Interviewer: What is the target?

Designer: An alpha/beta hydrolase from the bacterium *Xanthomonas*, a member of a large and varied enzyme family. The sequence may be a single domain of it.

Target sequence: MKTLVYLAAFVPQPGRSLMELSKGDRGSQLPAHLQVDQSRGTVSIAADARGRVMANDASAVQQAELASILVDEPLQPLATPVQFTAERAGRVDRVYLRTLQDQAISSAFQTEMGVATPMRATIDLDTGHSPFLTKPDELAEAIERAAR

Interviewer: And the binder at the outset?

Designer: A minibinder of 93 residues.

Starting binder sequence: SKSVQIFFYPFPNGLFGILIIIADDEEEAEELAAEEYAQFGAEDDFNEEEEEITFTYLDGSKVSIPDNEKLSKFLKQIEALIERLEDLLAASQ

Predicted complex (target, then binder):
């Protein structure tokens, strides 16, 4: 009686970090715009690209507003291989919400992850990476469908 | 009676994605989040003097964001999404 809904999300794989998974996404705009500050131990999206990468389907005003709240992120959690047990077998119901215009995690890579970790369903949203911002009503309906 | 929780990885950016958890109760939803994404969880701490929220990750690393109007607007959008989801799920019974 529980459903995991992945919205434009990396599906964790034991023994691999999210940064490693991200580098495998050949359609992503992230590698061209990621900035690592090793002295601070942080990563960020270059300021001139972050609104576009995170919400390319949004207006210029919305992109600027989103970019103003995006922060540097600690590198270590993202670079650390994921640890979880294989005891997730059984009653875990998984649905993927695929963002078709996404420049942060390409739709092709989202498809690949849903094959590698089988999903009960994949529901498409014609949005960039931030449908909660650009199409919140369509997102809510997609999540409700995923809960059925 | 279904719990809906939304987790940004990481908050607030959601760069590596957003996980929505739909479960019969809140404890069940929390258990599910802990199994896949625990290392990306953070504890928040509000600093009233500097008007900041500091997130401390499991490894001790920290990120601070200003607690300002732009963040409040973003949080209201997430709240509205959650309310709409709760309405839709209740109506589908």
């Amino acid at each position: 009686m529980k459903t995991l809904v992945y919205l434009a999300a990396f599906v964790p794989q034991p023994g691999r970090s999210l940064m490693e998974l991200s580098k495998g996404d050949r359609g992503s705009q992230l590698p061209a715009h990621l900035q690592v500050d090793q002295s601070r131990g942080t990563v960020s999206i270059a300021a001139d690209a972050r609104g576009r990468v995170m919400a390319n389907d949004a207006s210029a005003v919305q992109q600027a507003e989103l970019a103003s709240i995006l922060v540097d992120e600690p590198l270590q959690p993202l670079a650390t291989p994921v640890q979880f047990t294989a005891e997730r077998a059984g009653r875990v119901d998984r649905v993927y919400l695929r963002t078709l215009q996404d420049q942060a995690i390409s739709s092709a890579f989202q498809t690949e992850m849903g094959v590698a970790t089988p999903m009960r369903a994949t529901i498409d949203l014609d949005t960039g990476h931030s449908p909660f911002l650009t199409k919140p009503d369509e997102l809510a309906e997609a999540i409700e469908r995923a809960a059925r | 009676s279904k719990s809906v929780q939304i987790f940004f990885y990481p908050f607030p950016n959601g760069l590596f994605g957003i996980l929505i958890i739909i479960a019969d109760d809140e404890e069940e939803a929390e258990e599910l989040a802990a199994e896949e994404y625990a290392q990306f969880g953070a504890e928040d701490d509000f600093n009233e003097e500097e008007e900041e929220i500091t997130f401390t990750y499991l490894d001790g690393s920290k990120v601070s964001i200003p607690d300002n109007e732009k963040l409040s607007k973003f949080l209201k959008q997430i709240e509205a999404l959650i309310e709409r989801l709760e309405d839709l799920l209740a109506a589908s019974q």

Interviewer: What does the binding site look like?

Designer: It is largely greasy, with charges around it. The target's strand Thr3 to Leu7 pairs, backbone to backbone, with the binder's second strand at Ile18, Ile20 and Ile22. Nearby, the target offers Leu30, Ile45 and Met54, then Phe132, then a helix with Leu139, Ala140 and Ile143. Charged residues such as Glu65, Glu73, Arg88 and Asp137 invite polar partners. Every structure here, and every verdict on a mutation, comes from computation, not from a laboratory measurement.

Interviewer: Round 1 brings Ile21→Leu and Glu36→Arg. What do the old residues do?

Designer: Ile21, in the second strand, packs against the target's Leu4. Glu36, in the first helix, hydrogen-bonds to the target's Tyr6 and forms salt bridges with its Arg88 and Arg94. The calculation sees the pair as harmless, with no real change, so the running best stays as it is. Leu21 still covers Leu4. Arg36 moves onto the target's Phe84 and sits near Arg94, a like charge. Binder Glu31 picks up a salt bridge with Arg88, which may compensate.

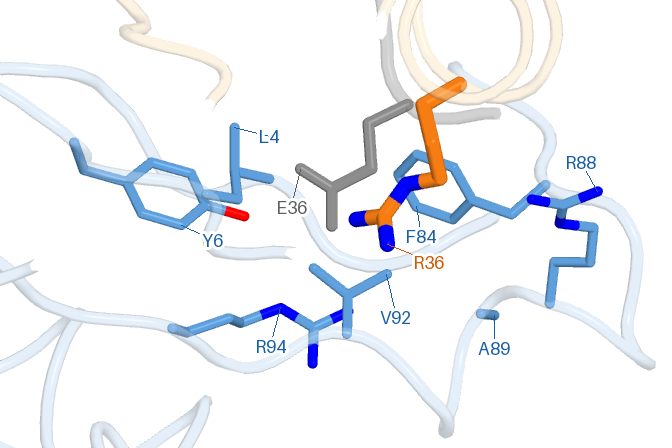
Glu36→Arg, with the old side chain in gray, the new one in orange and target residues including Tyr6, Phe84, Arg88 and Arg94 in blue. Here and below, any dashes link polar atoms that lie close in one sampled model; the text counts only contacts that most of the models share.

Interviewer: Round 2 has Ile20→Arg and Gln39→Met. What is at stake there?

Designer: Ile20 is in the middle of the paired strand, packing on the target's Val5, Leu7 and Ile143. Gln39, on the first helix, hydrogen-bonds to the backbone of the target's Pro77 and Thr80. Predicted affinity falls, and neither mutation is kept. Arg20 keeps the backbone pairing but touches only Ile143 with its side chain, while Met39 swaps its hydrogen bonds for packing on Pro77. A charged side chain probably suits that greasy patch poorly, though the round can't separate the two mutations.

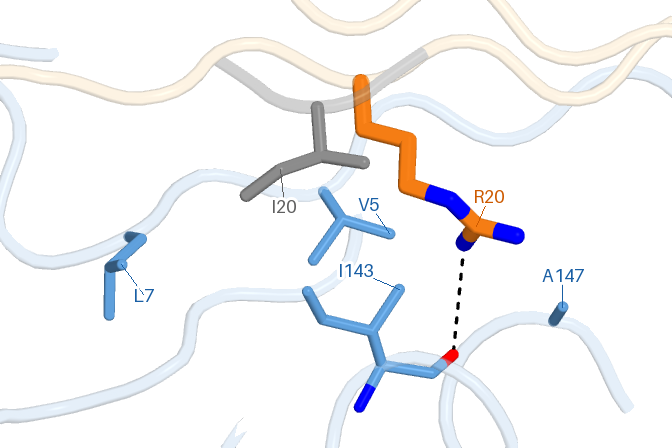
Ile20→Arg beside the target's Val5, Leu7, Ile143 and Ala147.

Interviewer: Round 3 moves to the second helix, with Lys70→Leu and Phe74→Ile.

Designer: Lys70 rests on the target's Ser68, and Phe74 spans Ile69 and Phe132. The modelled interface neither improves nor deteriorates, so the running best is unchanged. Leu70 now reaches the target's Glu65 and Ile69. Ile74 holds Ile69 but gives up Phe132, plausibly because it is smaller than phenylalanine.

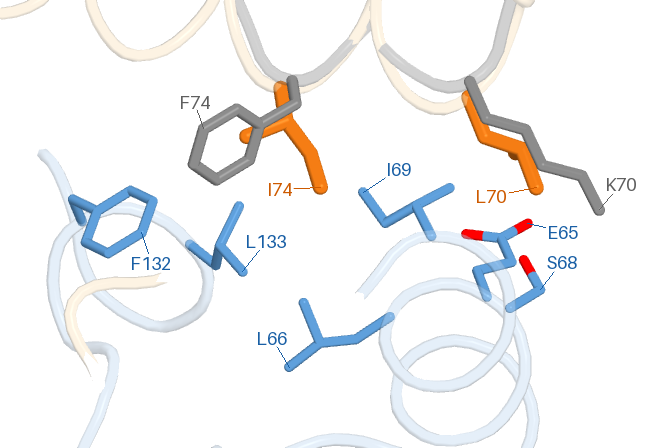
Phe74→Ile and Lys70→Leu near the target's Glu65, Ser68, Ile69 and Phe132.

Interviewer: Round 4 tries Phe74→Met, together with Glu28→Asp.

Designer: Glu28, on the first helix, lies against the target's Lys2; Phe74 is as before. This pair too is predicted to be harmless, leaving the running best in place. Asp28 keeps both the negative charge and the contact with Lys2. Met74 stays on Ile69 and, like isoleucine, loses Phe132. Position 74 seems to accept other greasy side chains.

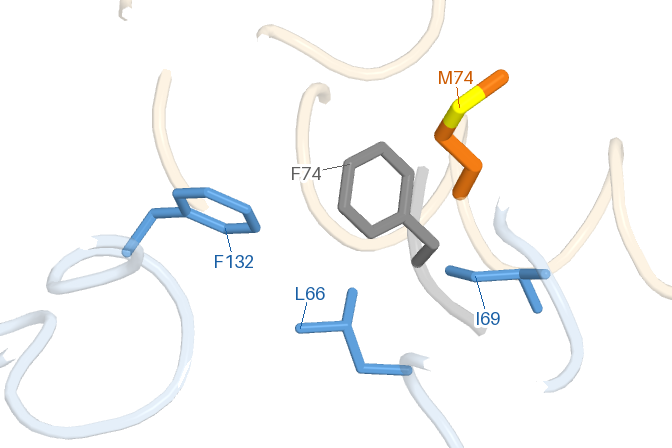
Phe74→Met against the target's Leu66, Ile69 and Phe132.

Interviewer: In round 5 the mutations are Leu19→Ile and Lys70→Pro. What do they replace?

Designer: Leu19, in the second strand, packs on the target's Leu4 and Tyr6. Lys70 still has only its contact with Ser68. The calculation favors this pair, and both mutations carry forward into a new running best. Ile19 keeps the same two neighbours, and Pro70 makes little more than glancing contact. Glu36 even loses its hold on Tyr6, so the contacts don't explain the gain, nor show which mutation brings it.

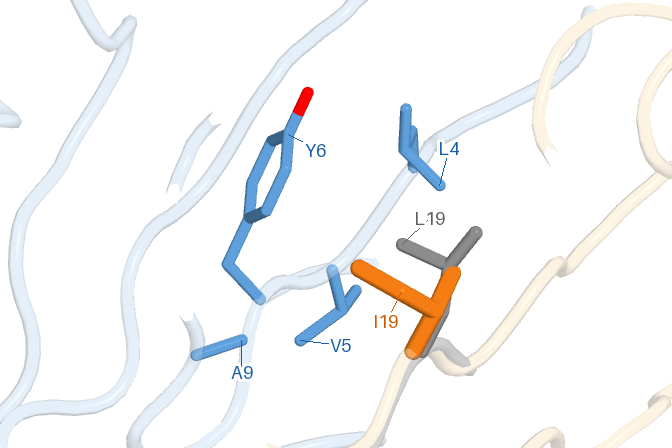
Leu19→Ile by the target's Leu4, Val5, Tyr6 and Ala9.

Interviewer: Round 6, on that new background, is Leu15→Gly with Ser64→Ile.

Designer: Leu15, in a loop, packs on the target's Leu30 and Ile45, and its backbone hydrogen-bonds to His129. Ser64 hardly meets the target's Val71. The modelled interface deteriorates, and the running best stands. Gly15 has no side chain to fill the space and loses that backbone bond, while Ile64 adds nothing notable. The whole binder also shifts, and Asn13 loses its contacts with Leu70 and the backbone of Val71, so the blame can't be pinned on one residue.

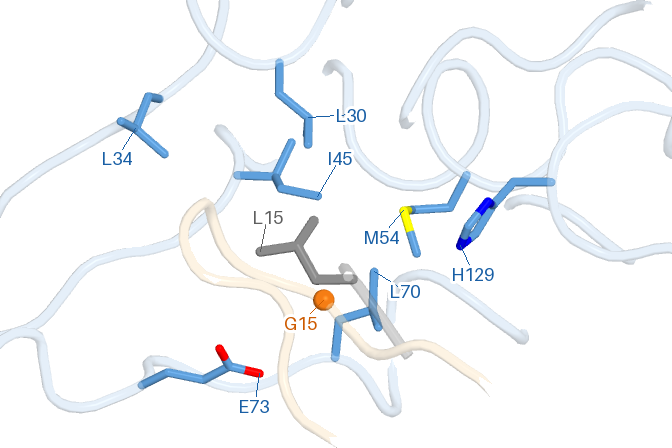
Leu15→Gly among the target's Leu30, Ile45, Met54 and His129.

Interviewer: Round 7 puts a large residue in the neighbouring loop position: Gly14→Tyr, plus Glu28→Gln.

Designer: Gly14 offers only a backbone hydrogen bond to the target's His129, and Glu28 lies on Lys2. The calculation disfavors the pair, so neither is adopted. Yet Tyr14 keeps the backbone bond and adds contacts with Met54, Ser130 and Phe132, and Gln28 still touches Lys2. More contact isn't a better prediction here. Tyrosine's bulk may disturb the surroundings, since binder Phe8 comes away from Phe132.

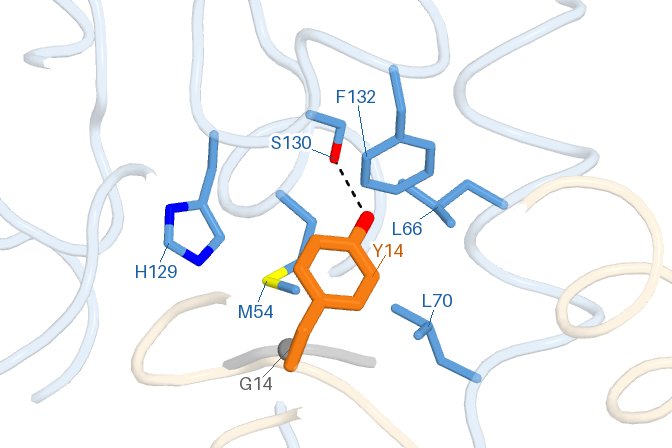
Gly14→Tyr with the target's Met54, His129, Ser130 and Phe132.

Interviewer: Round 8 returns to that glycine with Gly14→Pro, alongside Asp59→Asn.

Designer: Gly14 has the same bond to His129. Asp59, in another loop, packs on the target's Gln76 and Pro77. Predicted affinity falls again, and the running best holds. Pro14 retains the backbone bond and gains Met54, but Asn59 nearly lets go of its neighbours. Phe8 loses Phe132 once more. Both replacements at 14 are bulkier than glycine, which may be the trouble, though each arrives with a partner.

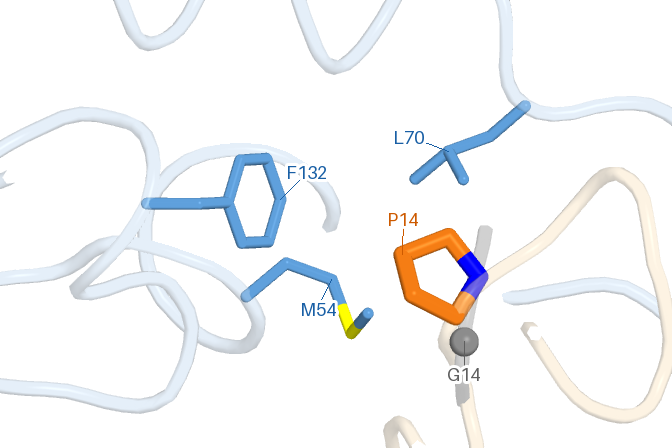
Gly14→Pro near the target's Met54, Leu70 and Phe132.

Interviewer: Round 9: Asn13→His and Leu81→Met. What does the asparagine do?

Designer: Asn13, in the same loop, hydrogen-bonds to the target's Glu73 and to the backbone of Val71, and packs on Leu70. Leu81, on the second helix, packs on Leu139 and Ala140. The pair is predicted to be harmful and goes no further. His13 keeps Glu73 but trades the Val71 backbone for that of Ile69. Met81 actually gains Pro136 and Ile143. The larger histidine may fit this polar spot less well, but the round doesn't isolate it.

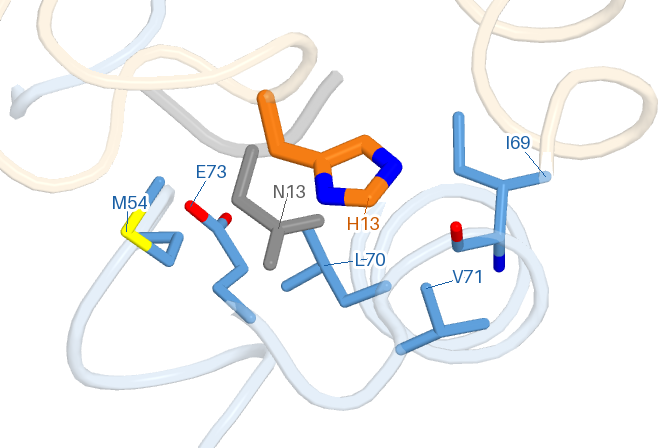
Asn13→His facing the target's Ile69, Leu70, Val71 and Glu73.

Interviewer: Round 10 shortens two greasy residues, Ile18→Val and Leu85→Ala.

Designer: Ile18 pairs with the backbone of the target's Leu7 and packs on Leu7 and Phe132. Leu85, on the second helix, packs on Ala140 and Ile143. The modelled interface improves, and with both mutations carried forward this becomes the running best. Val18 and Ala85 keep all of those contacts. Perhaps the smaller side chains simply fit with less crowding; which one matters more is unknown.

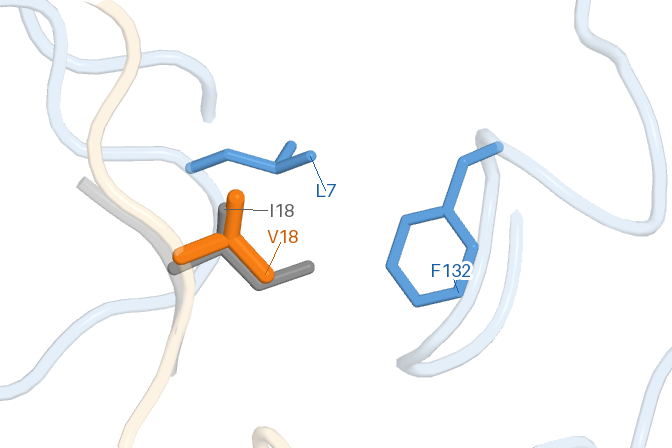
Ile18→Val against the target's Leu7 and Phe132.

Interviewer: Round 11 goes the other way in size, with Leu15→Trp, and repeats Glu36→Arg.

Designer: Leu15 now packs on the target's Leu30, Ile45 and Met54, with its backbone bond to His129. Glu36 touches Leu4 and keeps a salt bridge with Arg88. The outcome is level, so the running best doesn't move. Trp15 leaves those neighbours for Leu34 and Val43, and Arg36 hydrogen-bonds to the backbone of Arg88. Large, greasy tryptophan seems to find other greasy company.

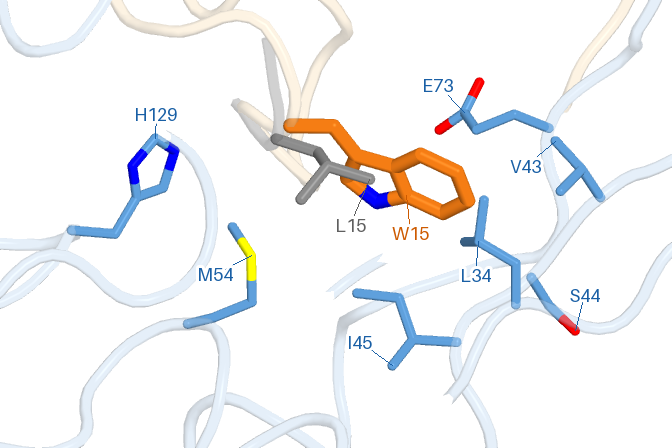
Leu15→Trp around the target's Leu34, Val43, Ile45 and Met54.

Interviewer: Round 12 makes position 74 polar, Phe74→Gln, with Asp59→Ser.

Designer: Phe74 again bridges Ile69 and Phe132, and Asp59 rests on Gln76. Predicted affinity falls sharply, and both mutations are dropped. Gln74 keeps Ile69 only, while Ser59 hydrogen-bonds to Gln76. Isoleucine and methionine also lose Phe132 without harm, so the lost contact alone can't be the reason. Glutamine's polarity in a greasy place is a likelier one, with Ser59 as a possible contributor.

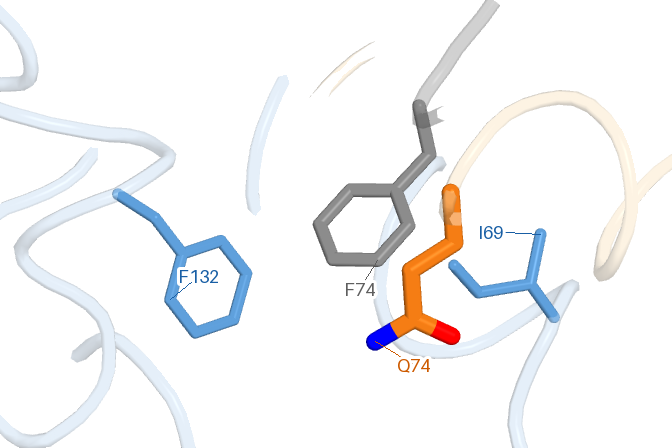
Phe74→Gln beside the target's Ile69 and Phe132.

Interviewer: Round 13 introduces two aromatics, Glu28→Tyr and Ile78→Phe.

Designer: Glu28 now only grazes the target's Lys2, and Ile78, on the second helix, packs on Phe132. The calculation strongly disfavors this pair, and the running best remains. Oddly, Tyr28 packs on Lys2 and hydrogen-bonds to it, and Phe78 still meets Phe132. Binder Pro10 and Phe11 lose the target's Leu18, but these contacts don't account for so large a drop.

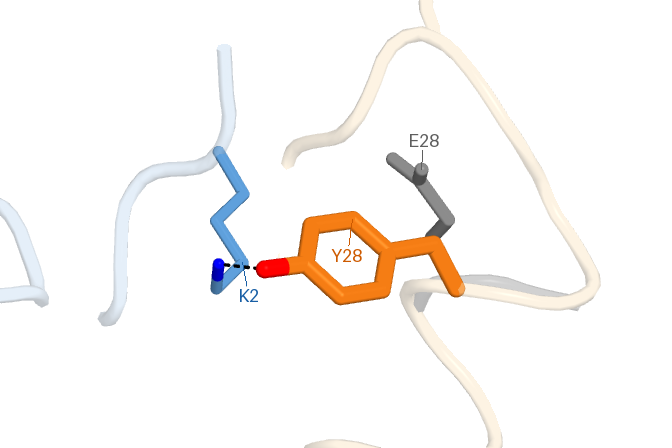
Glu28→Tyr next to the target's Lys2.

Interviewer: Round 14 trims the loop leucine, Leu15→Ala, and adds Leu71→Met.

Designer: Leu15 has the greasy neighbours and backbone bond described before, and Leu71, on the second helix, packs on the target's Ile69. The prediction barely differs, so nothing is carried forward. Ala15 only skims its old neighbours, while Met71 still covers Ile69. Glu36 regains a salt bridge with Arg94, which may help to offset the loss.

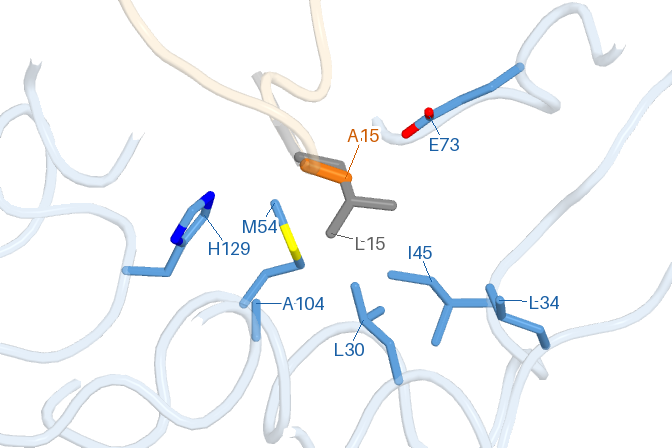
Leu15→Ala near the target's Leu30, Ile45, Met54 and His129.

Interviewer: Round 15 goes back to the paired strand: Ile20→Val and Ile22→Glu.

Designer: Ile20 pairs with Val5 and packs on Val5, Leu7 and Ile143. Ile22 pairs with Thr3 and packs on Val5, Ile143, Ala146 and Ala147. The modelled interface deteriorates, and neither mutation is kept. Val20 barely brushes Thr3 and Leu4, and Glu22 hydrogen-bonds to the backbone of Met1 instead. Both backbone pairings vanish. A charged glutamate probably sits badly in that greasy patch.

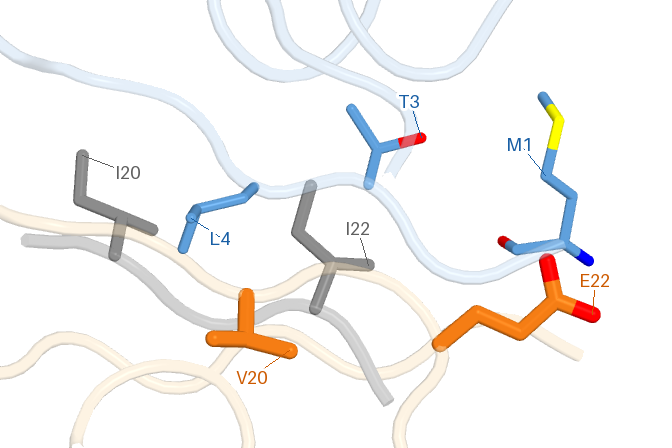
Ile22→Glu and Ile20→Val near the target's Met1, Thr3 and Leu4, with the old binder laid onto the new pose.

Interviewer: So which design finishes as the overall best?

Designer: The one from round 10, carrying Ile18→Val, Leu19→Ile, Lys70→Pro and Leu85→Ala. It is predicted to be better than the start.

Final binder sequence: SKSVQIFFYPFPNGLFGVIIIIADDEEEAEELAAEEYAQFGAEDDFNEEEEEITFTYLDGSKVSIPDNEPLSKFLKQIEALIERAEDLLAASQ

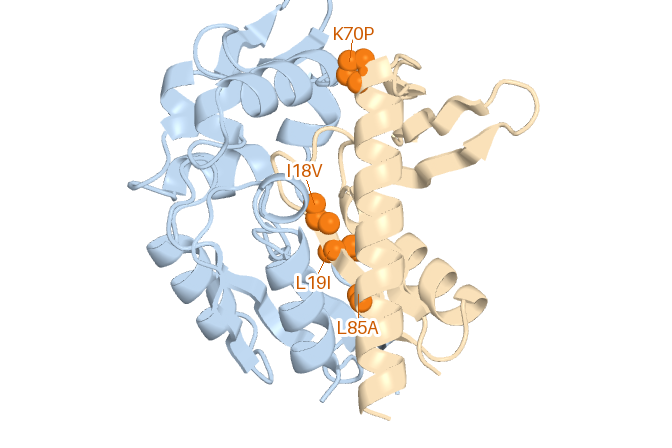
The whole final complex, target in pale blue and binder in pale orange, with the side chains that differ from the start as orange spheres.

Interviewer: What does this target want from a binder?

Designer: The predictions favor a greasy strand at binder positions 18, 20 and 22, paired with the target's Thr3 to Leu7. Valine at 18 belongs to a favored pair; charge at 20 or 22 appears only in disfavored ones. On the second helix, position 74 wants a greasy side chain: phenylalanine, isoleucine and methionine all pass, while glutamine comes with a steep predicted loss. Small alanine at 85 is part of a favored pair.

In the loop, keep Gly14 and Asn13, since every replacement tried there falls in a disfavored round. Position 15 tolerates leucine, alanine or tryptophan, but glycine coincides with a shifted pose. Position 36 accepts glutamate or arginine. Lys73 and Arg84 meet the target's acidic Glu65 and Asp137, sensible pairings that remain untested.

What to avoid is polarity or charge against the greasy patches, and added bulk at 14. Most mutations come in pairs, so these are leanings rather than rules, and added contacts alone don't promise a better prediction.